Designing a small binder for a Uma2 family endonuclease

The target is a Uma2 family endonuclease from a Chloroflexia bacterium.

Target sequence: MVTVTLTTVDDMTDLPEGPERYDLIEGELFRMSPAADRHGEIAMTIGFHLRNYVVPNRLGTVWASETGFILRREPDTLLAPDVSFVATGRRPPVDQRVGFVNVVPDLVVEVVSPSDRRRYVSAKVTAYLDAGVRLVWVVEPRTRTVTVHASGQPERVVDEDGTLDGGDVLPDFTLAVAEVFVETG

Starting minibinder sequence: RERFVFKDEAERRLFESFMQFYQRFEEAYNRGDLSEFSESDFRFMEEGFRFFRRYFGDDPFFREFFSR

Structure prediction before any mutation:
């Protein structure tokens, strides 16, 4: 019989500093490679589009990939989406001892990198939805599509002729899929 | 005054989105009311300036605000 020791959020403070990033899904530790340049540009583009809507309308807080969210305890889940949004009045103070935010975002955006395995991306989406994230956008640069996961709805794929909308999470917000993708030569 | 040469159309679109956010931030700063901006917004603005540094050079607003 093999005994497996689960990792906690508190254990994450002992990990070495470096270019590698770490995710925690129900106590299982995943080591991630740094993102590619085009992945970062797509995430930044989406980040500015969201902020240009959210900030003047005082709708909440937009976060970037350096922010980790504690989504579940016992076993622990800690994920850092490429972009996330938390509605006004739901932002807790950051716990100084661990540096992570203990709230479930309303919207999460994940930009798939070439090194991401399909199973891992699926595991993250499942973890977000199980935690109560209302809207998840999975951005696929290779196919230039966005897969939309909304709580209680079947997933749908929006290609570059289509438009993302914020639904009930970001009323009246829209973003043309073509706006976020980098041209390939 | 056009002095920017962008790598590609995606970079141009990113720059335009950044400039929209930057201009709103600068206007709020000049009015003395930054209450609509979060700490994450300040950090994201700094990231935008760093990414587009070659287009701003020694921008007085950037040096005054983000060098602290």
């Amino acid at each position: 019989m093999v005994t497996v020791t689960l990792t906690t959020v508190d254990d994450m403070t002992d990990l070495p500093e470096g270019p590698e990033r770490y995710d925690l899904i129900e106590g299982e530790l995943f080591r991630m490679s740094p993102a590619a340049d085009r992945h970062g540009e797509i995430a930044m583009t989406i980040g500015f589009h969201l902020r240009n809507y959210v900030v003047p309308n005082r709708l909440g807080t937009v976060w970037a990939s350096e922010t980790g969210f504690i989504l579940r305890r016992e076993p622990d889940t800690l994920l850092a989406p490429d972009v996330s949004f938390v509605a006004t009045g739901r932002r807790p103070p950051v716990d100084q001892r661990v540096g992570f935010v203990n709230v479930v975002p309303d919207l999460v955006v994940e930009v798939v990198s070439p090194s991401d395995r399909r199973r891992y991306v699926s595991a993250k989406v499942t973890a977000y939805l199980d935690a109560g994230v209302r809207l998840v956008w999975v951005v696929e640069p290779r196919t230039r599509t966005v897969t939309v996961h909304a709580s209680g709805q079947p997933e749908r794929v929006v290609d570059e002729d289509g438009t993302l909308d914020g639904g009930d999470v970001l009323p009246d917000f829209t973003l043309a899929v073509a706006e976020v993708f980098v041209e390939t030569g | 005054r056009e002095r920017f040469v962008f790598k590609d159309e995606a970079e141009r679109r990113l720059f335009e989105s950044f400039m929209q956010f930057y201009q709103r931030f600068e206007e709020a700063y000049n009015r003395g009311d930054l209450s609509e901006f979060s700490e994450s917004d300040f950090r994201f603005m700094e990231e935008g300036f760093r990414f587009f540094r070659r287009y701003f050079g020694d921008d007085p607003f950037f040096r005054e605000f983000f060098s602290r």

Every structure described here, and every gain, loss or lack of change in affinity, is computed rather than measured.

The first design mutates arginine 13 to lysine, phenylalanine 18 to tyrosine and glutamate 39 to isoleucine, and its predicted affinity falls sharply. In the starting binder, Arg13 on the first helix forms a salt bridge with the target's Glu179, and nearby Phe18 lies against the target's Phe48. Glu39, on the second helix, has no lasting contact. The mutant cannot be placed reliably on the target. Lysine's shorter reach or tyrosine's polar hydroxyl could be responsible, but the effects cannot be separated. The starting binder remains the parent, the best design so far, on which the next mutations are made.

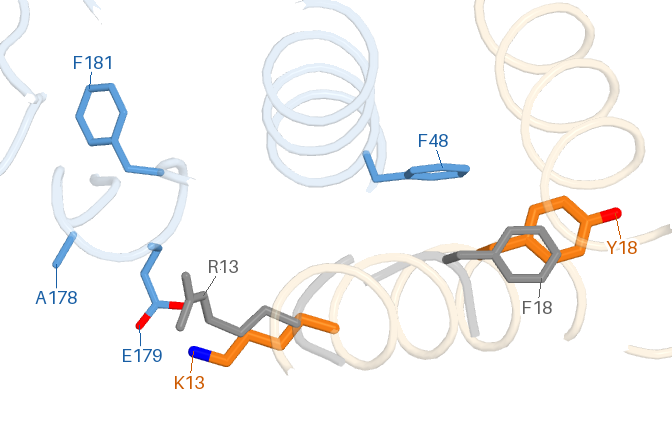
Arginine 13 to lysine and phenylalanine 18 to tyrosine, overlaid on the parent's pose near target Phe48 and Glu179, with old side chains gray, new ones orange and target residues blue. Here and below, any dashes link polar atoms that lie close in one sampled model; the text counts only contacts that most of the models share.

Changing glutamine 20 to phenylalanine is computed to be unfavorable. Gln20, on the binder's first helix, rests against the target's Asn52, and with the ring in its place no dependable binding mode emerges. A flexible amide may suit this polar neighbor better than a rigid hydrophobic group does. Gln20 stays.

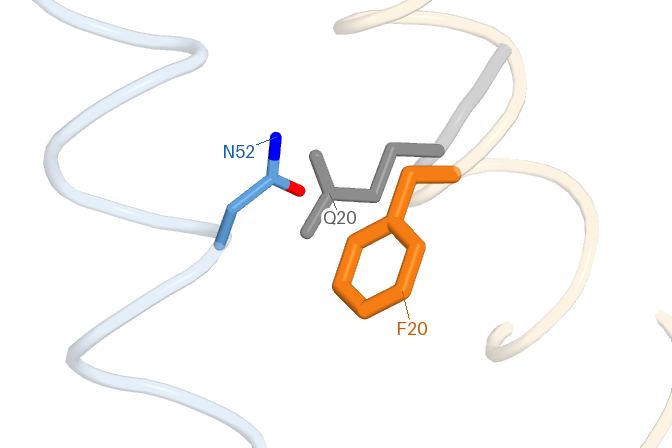
Glutamine 20 to phenylalanine, beside target Asn52.

The next design combines glutamate 2 to proline, tyrosine 55 to asparagine and arginine 68 to glutamine, and is expected to be a stronger binder. Positions 2 and 68 lie in the binder's terminal loops and position 55 in its second helix, and none holds a steady contact with the target before or after. Elsewhere, binder Arg13 gains a hydrogen bond to the backbone of target Ala178, and binder Phe44 reaches target Ala64. The effect seems indirect, and the contacts do not reveal which mutation causes it. All three are carried into the new parent.

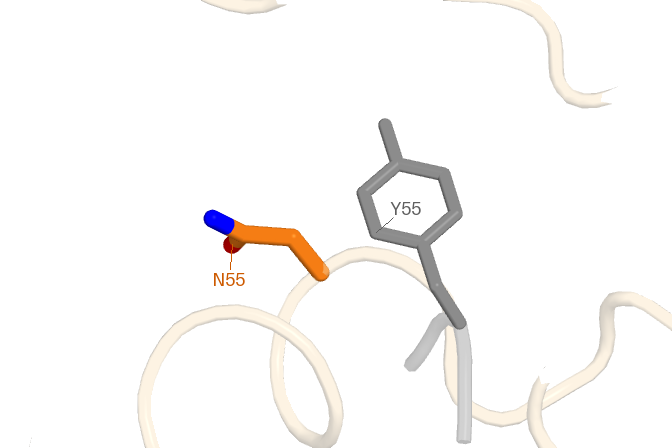
Tyrosine 55 to asparagine, with the old binder overlaid on the new pose and no target residue close enough to draw.

With serine 40 changed to aspartate, predicted affinity drops steeply. Ser40, on the binder's second helix, hydrogen bonds to the target's Arg51 and to the backbone of its Val62. The mutant's position on the target is uncertain. An acid near an arginine might look attractive, but a short carboxylate probably cannot reproduce the bonds of a hydroxyl, which both donates and accepts them. The parent is unchanged.

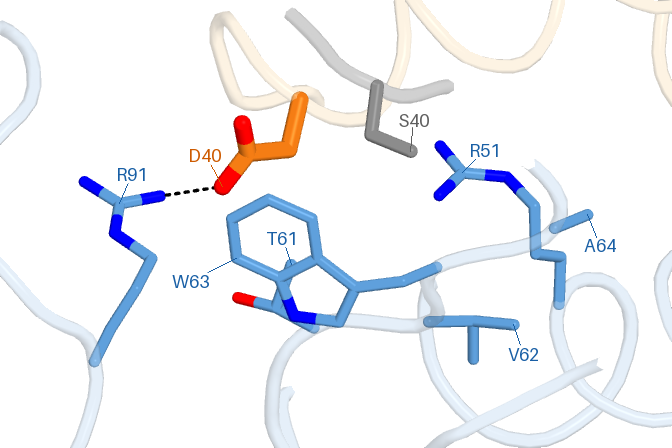
Serine 40 to aspartate, among target Arg51, Val62, Trp63 and Arg91.

Mutating arginine 24 to asparagine along with phenylalanine 44 to leucine gives what is expected to be a weaker binder. On the second helix, the parent's Phe44 covers the target's Met44, Gly47, Phe48, Arg51 and Ala64, whereas leucine reaches only Phe48 and Arg51. On the first helix, Arg24 leans on target Pro56, while asparagine merely grazes that area. The binder shifts, and among the contacts lost is the salt bridge from its Lys7 to target Glu41. Both smaller side chains plausibly leave space unfilled, and neither is kept.

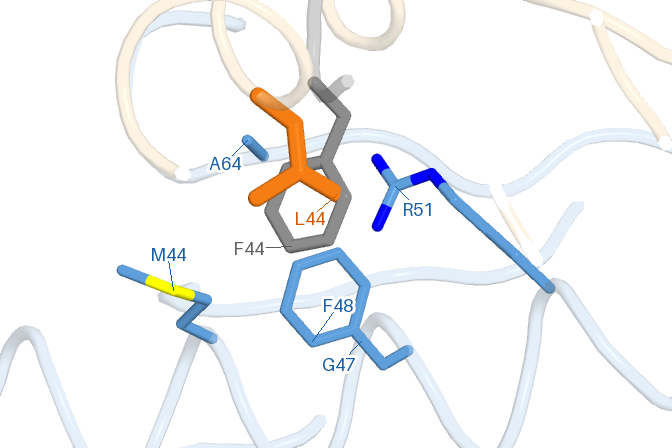
Phenylalanine 44 to leucine, with target Met44, Gly47, Phe48, Arg51 and Ala64.

Glutamine 20 to asparagine is computed to be strongly unfavorable. The binder's contact with target Asn52 gives way to a complex that cannot be modelled with confidence. Asparagine keeps the amide but is one carbon shorter, so together with the phenylalanine result this suggests that both length and polarity matter. The parent keeps its glutamine.

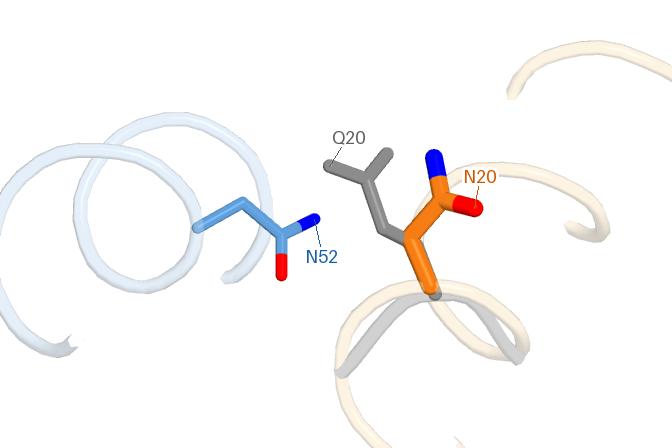
Glutamine 20 to asparagine, next to target Asn52.

When arginine 24 is changed to histidine, predicted affinity rises. The binder's arginine touched target Pro56, and histidine touches both Pro56 and Asn52. In addition, Glu36 in the loop between the binder's helices now meets target Arg58 and forms a salt bridge with it. A compact, flat ring may fit against the proline better than a long arginine, and removing a positive charge may ease the approach to Arg58. This single mutation joins the parent.

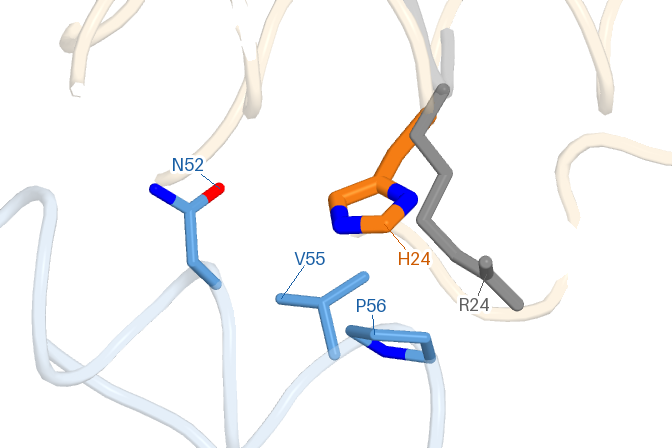
Arginine 24 to histidine, near target Asn52, Val55 and Pro56.

A design carrying leucine 14 to phenylalanine, phenylalanine 18 to methionine and phenylalanine 44 to tryptophan is expected to be a much weaker binder. All three of these binder positions converge on the target's Phe48, and Leu14, on the first helix, also contacts target Met44 and Thr45. No reliable arrangement is found for the mutant. All the replacements are hydrophobic, so shape is the likelier problem, with two larger side chains and one lost ring in a closely fitted cluster. The design is set aside.

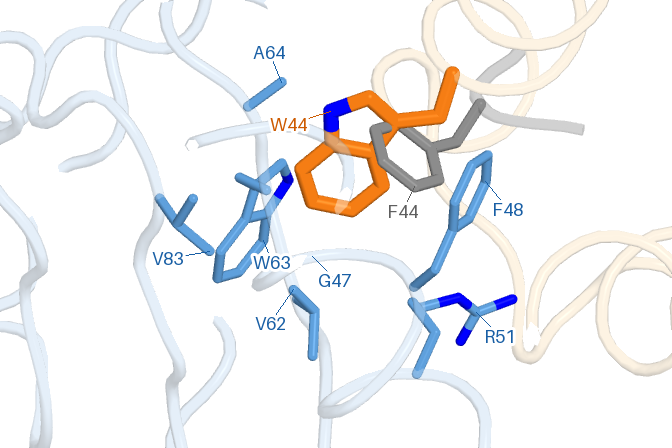
Phenylalanine 44 to tryptophan, surrounded by target residues including Phe48, Arg51, Trp63 and Ala64.

Serine 17 to asparagine together with phenylalanine 21 to leucine lowers predicted affinity greatly. Both sit on the binder's first helix. Ser17 hydrogen bonds to target His49 and, through a backbone bond, to Asn52; asparagine bonds to Asn52 and touches Phe48. Phe21 spans the target's Phe48, Arg51, Asn52 and Val55, but leucine retains only the first two. The binder moves, and its second helix picks up contacts with target Trp63 and Ser65 as its first loses those from Leu14 to Thr45 and Gln20 to Asn52. The new contacts apparently do not make up for the old, and both mutations are dropped.

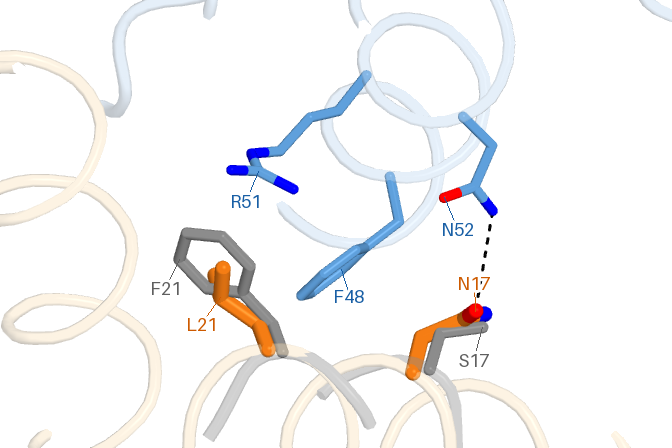
Phenylalanine 21 to leucine and serine 17 to asparagine, with the old binder overlaid on the new pose beside target Phe48, Arg51 and Asn52.

The combination of aspartate 8 to threonine, leucine 14 to threonine and phenylalanine 44 to histidine is computed to be highly unfavorable. Asp8, in the binder's opening loop, touches target Glu183, while Leu14 and Phe44 both cover target Met44 and Phe48. The prediction does not settle on a bound structure. Putting smaller, more polar groups on this hydrophobic patch is a plausible cause, though no one mutation can be blamed. The parent stands.

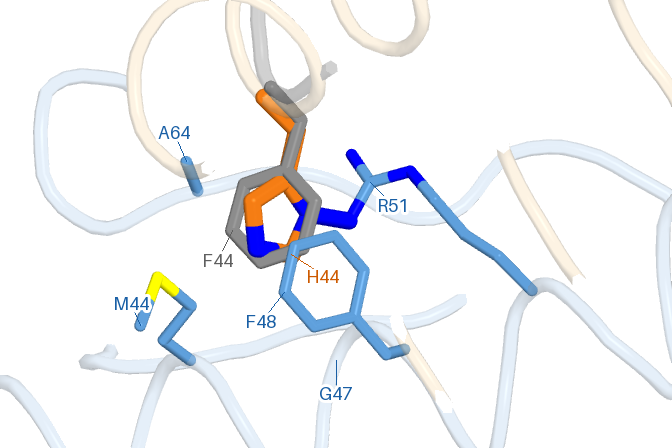
Phenylalanine 44 to histidine, facing target Met44, Gly47, Phe48, Arg51 and Ala64.

Predicted affinity falls a long way with alanine 10 to histidine and phenylalanine 21 to valine. Ala10, early in the binder's first helix, fits against target Val182, and Phe21 covers the surface from target Phe48 to Val55. The mutant's placement is unresolved. Histidine may crowd a spot suited to a methyl group, while valine is much shorter than phenylalanine and a poorer helix former. Neither is adopted.

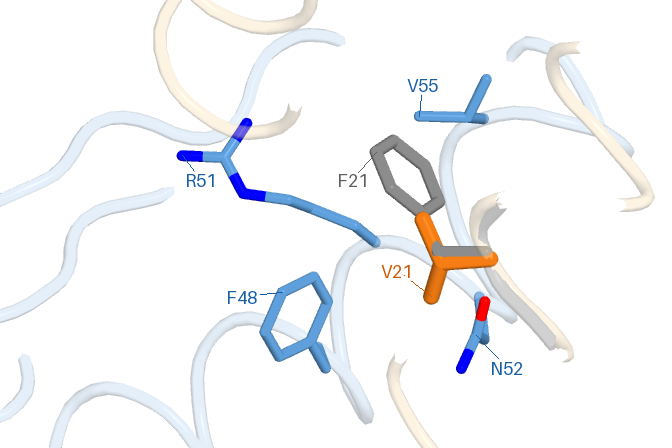
Phenylalanine 21 to valine, overlaid on the parent's pose with target Phe48, Arg51, Asn52 and Val55.

Arginine 43 to lysine, phenylalanine 44 to leucine and glutamate 47 to aspartate together yield what is expected to be a far weaker binder. On the parent's second helix, Arg43 forms a salt bridge with target Glu66, Phe44 makes its broad hydrophobic contact, and Glu47 only brushes target Met44. No trustworthy complex is obtained. Each mutation keeps the chemical class but shortens the side chain, which suggests that reach counts here. All three are discarded.

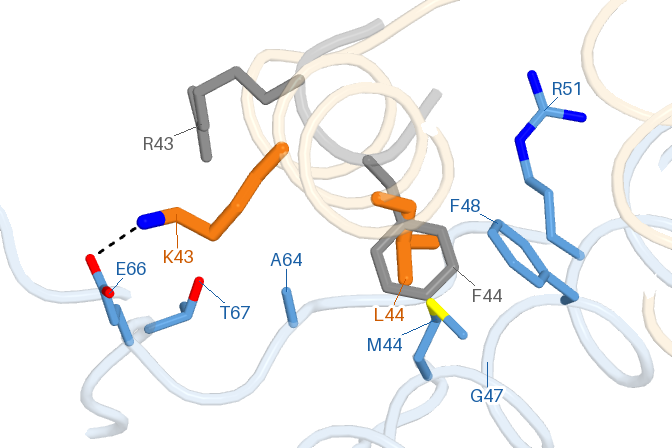
Phenylalanine 44 to leucine and arginine 43 to lysine, near target Phe48, Arg51, Ala64 and Glu66.

On its own, phenylalanine 21 to tyrosine causes a large fall in predicted affinity. The binder's ring normally nestles among target Phe48, Arg51, Asn52 and Val55, yet one added hydroxyl leaves the binding mode in doubt. There may be neither room nor a bonding partner for it. Taken with the leucine and valine designs, this points to a site closely matched to phenylalanine, which is retained.

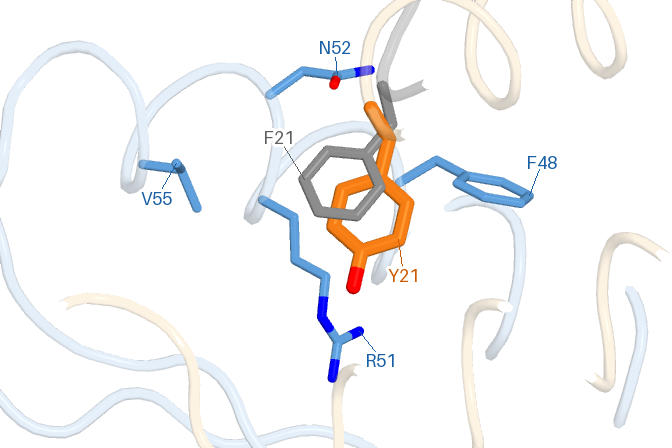
Phenylalanine 21 to tyrosine, among target Phe48, Arg51, Asn52 and Val55.

Replacing serine 40 with isoleucine is computed to be very unfavorable. In the current parent, Ser40 touches target Trp63 as well as bonding to Arg51 and the Val62 backbone. The mutant has no well-defined place on the target. Isoleucine's branched hydrocarbon can make neither hydrogen bond and may leave those polar groups without partners. Serine remains.

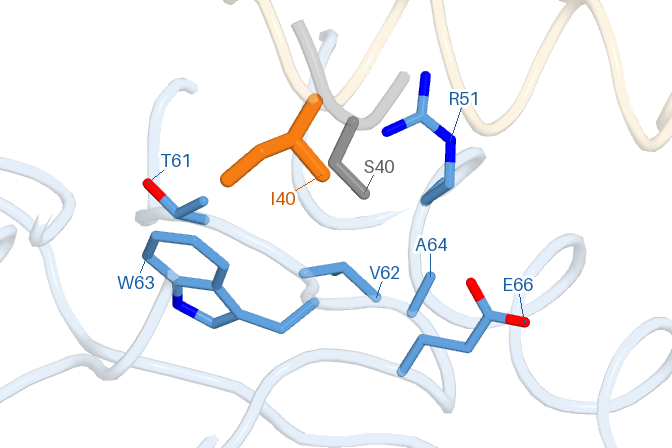
Serine 40 to isoleucine, near target Arg51, Val62, Trp63 and Glu66.

The design with leucine 14 to isoleucine and aspartate 41 to serine is expected to bind much more weakly. Binder Leu14 fits against target Met44, Thr45 and Phe48, and Asp41, on the second helix, forms a salt bridge with target Arg51. The modelled complex is again unreliable. Serine removes the bridging charge and isoleucine moves a branch closer to the backbone, and either could matter. The parent is kept.

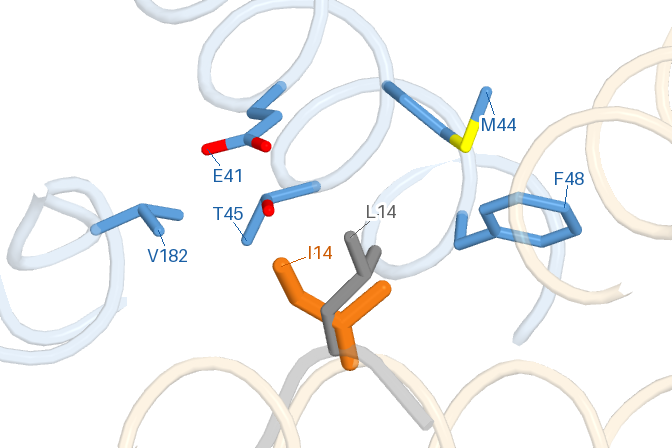
Leucine 14 to isoleucine, with target Glu41, Met44, Thr45, Phe48 and Val182.

With glutamate 36 to methionine and glycine 48 to alanine, predicted affinity increases. In the binder's connecting loop, Met36 gives up the salt bridge to target Arg58 but still lies against Val55 and Arg58. On the second helix, Gly48 scarcely reached the target, whereas alanine's methyl group meets its Phe48. Binder Ser17 also gains contact with Phe48 while losing its bond to target His49, and binder Asp8 leaves target Glu183. Better hydrophobic coverage and a helix steadied by alanine are reasonable explanations, although the credit cannot be divided. The pair is carried forward as the new parent.

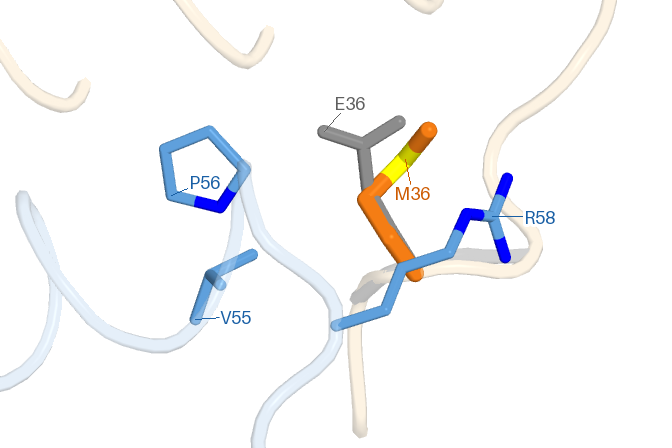
Glutamate 36 to methionine, beside target Val55, Pro56 and Arg58.

Glutamine 20 to asparagine, serine 40 to aspartate and phenylalanine 52 to methionine are jointly computed to be strongly unfavorable. Binder Asn20 hardly reaches target Asn52. Asp40 stays against target Trp63 but trades serine's hydrogen bonds for a salt bridge with target Arg91. Met52, on the second helix, touches target Phe48, where phenylalanine had no steady contact. Binder Phe44 gains target Val62 and Trp63, but binder Phe21 loses its close fit against Asn52 and Val55. The first two mutations were each unfavorable alone, and the added contacts do not appear to compensate. None is kept.

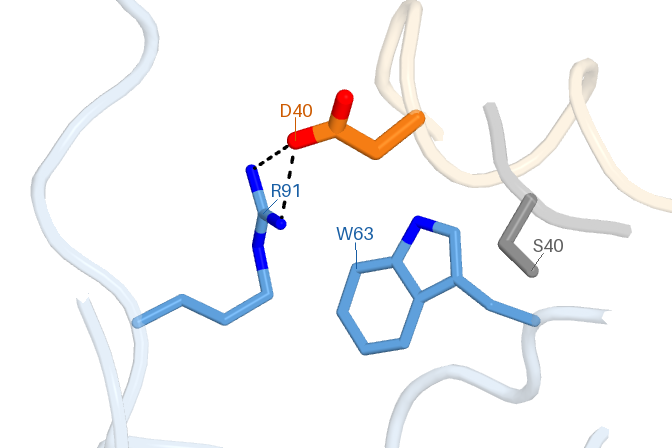
Serine 40 to aspartate, with the old binder overlaid on the new pose near target Trp63 and Arg91.

Combining serine 17 to alanine, asparagine 30 to arginine and serine 40 to glutamate leaves predicted affinity essentially unchanged. Binder Ala17 keeps the backbone hydrogen bond to target Asn52 and touches His49 instead of Phe48. Position 30, on the first helix, has no steady contact in either form. Glu40 loses serine's hydrogen bonds but touches target Trp63 and forms a salt bridge with Arg91, while the binder's bridges from Arg13 to Glu179 and Arg43 to Glu66 disappear. Gains and losses may cancel. Serine is thus not indispensable at position 40, and glutamate's extra length may let it reach Arg91 with less disruption than aspartate, though the accompanying mutations leave this uncertain. The parent is not replaced.

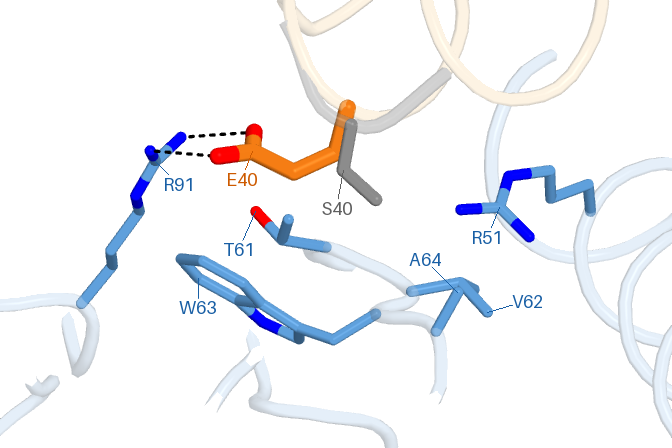
Serine 40 to glutamate, among target Arg51, Val62, Trp63 and Arg91.

The best design overall carries six mutations: glutamate 2 to proline, arginine 24 to histidine, glutamate 36 to methionine, glycine 48 to alanine, tyrosine 55 to asparagine and arginine 68 to glutamine. It is expected to be a much stronger binder than the starting sequence, and its interface is modelled with confidence.

Final sequence: RPRFVFKDEAERRLFESFMQFYQHFEEAYNRGDLSMFSESDFRFMEEAFRFFRRNFGDDPFFREFFSQ

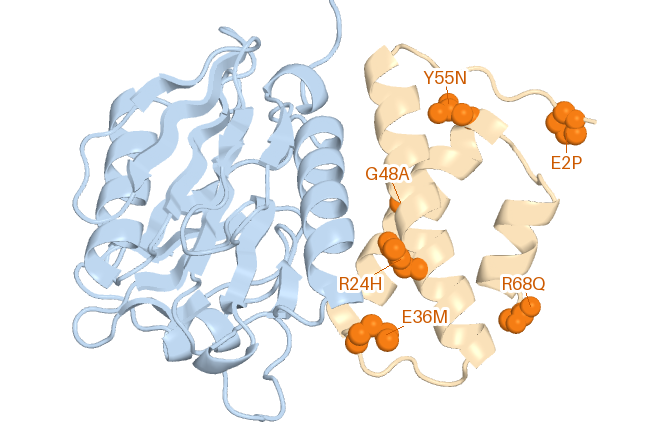
The final complex, with the target pale blue, the binder pale orange and side chains that differ from the start shown as orange spheres.

The predictions favor a binder that closely covers the target helix bearing Met44, Phe48, Arg51 and Asn52. The binder's Leu14, Phe18, Phe21 and Phe44 carry this hydrophobic core, with small alanines at position 48 against target Phe48 and position 10 against target Val182. Every design that altered one of those four core residues lost predicted affinity, although only Phe21 was changed alone. At the edge, the predictions favor histidine at binder position 24 against target Pro56 and, in company with Ala48, methionine at 36 against target Val55 and Arg58.

Around the core, the favored binder has a full-length glutamine at 20 beside target Asn52 and a serine at 40 bonding to target Arg51 and Val62, with glutamate tolerated there in one combination. Its Lys7, Arg13, Asp33, Asp41 and Arg43 pair with the target's Glu41, Glu179, Arg58, Arg51 and Glu66, respectively. The predictions argue against resizing the core side chains or making them polar, against phenylalanine or asparagine at 20, and against aspartate or isoleucine at 40. They favor preserving the central fit and making changes at its margins and away from the interface.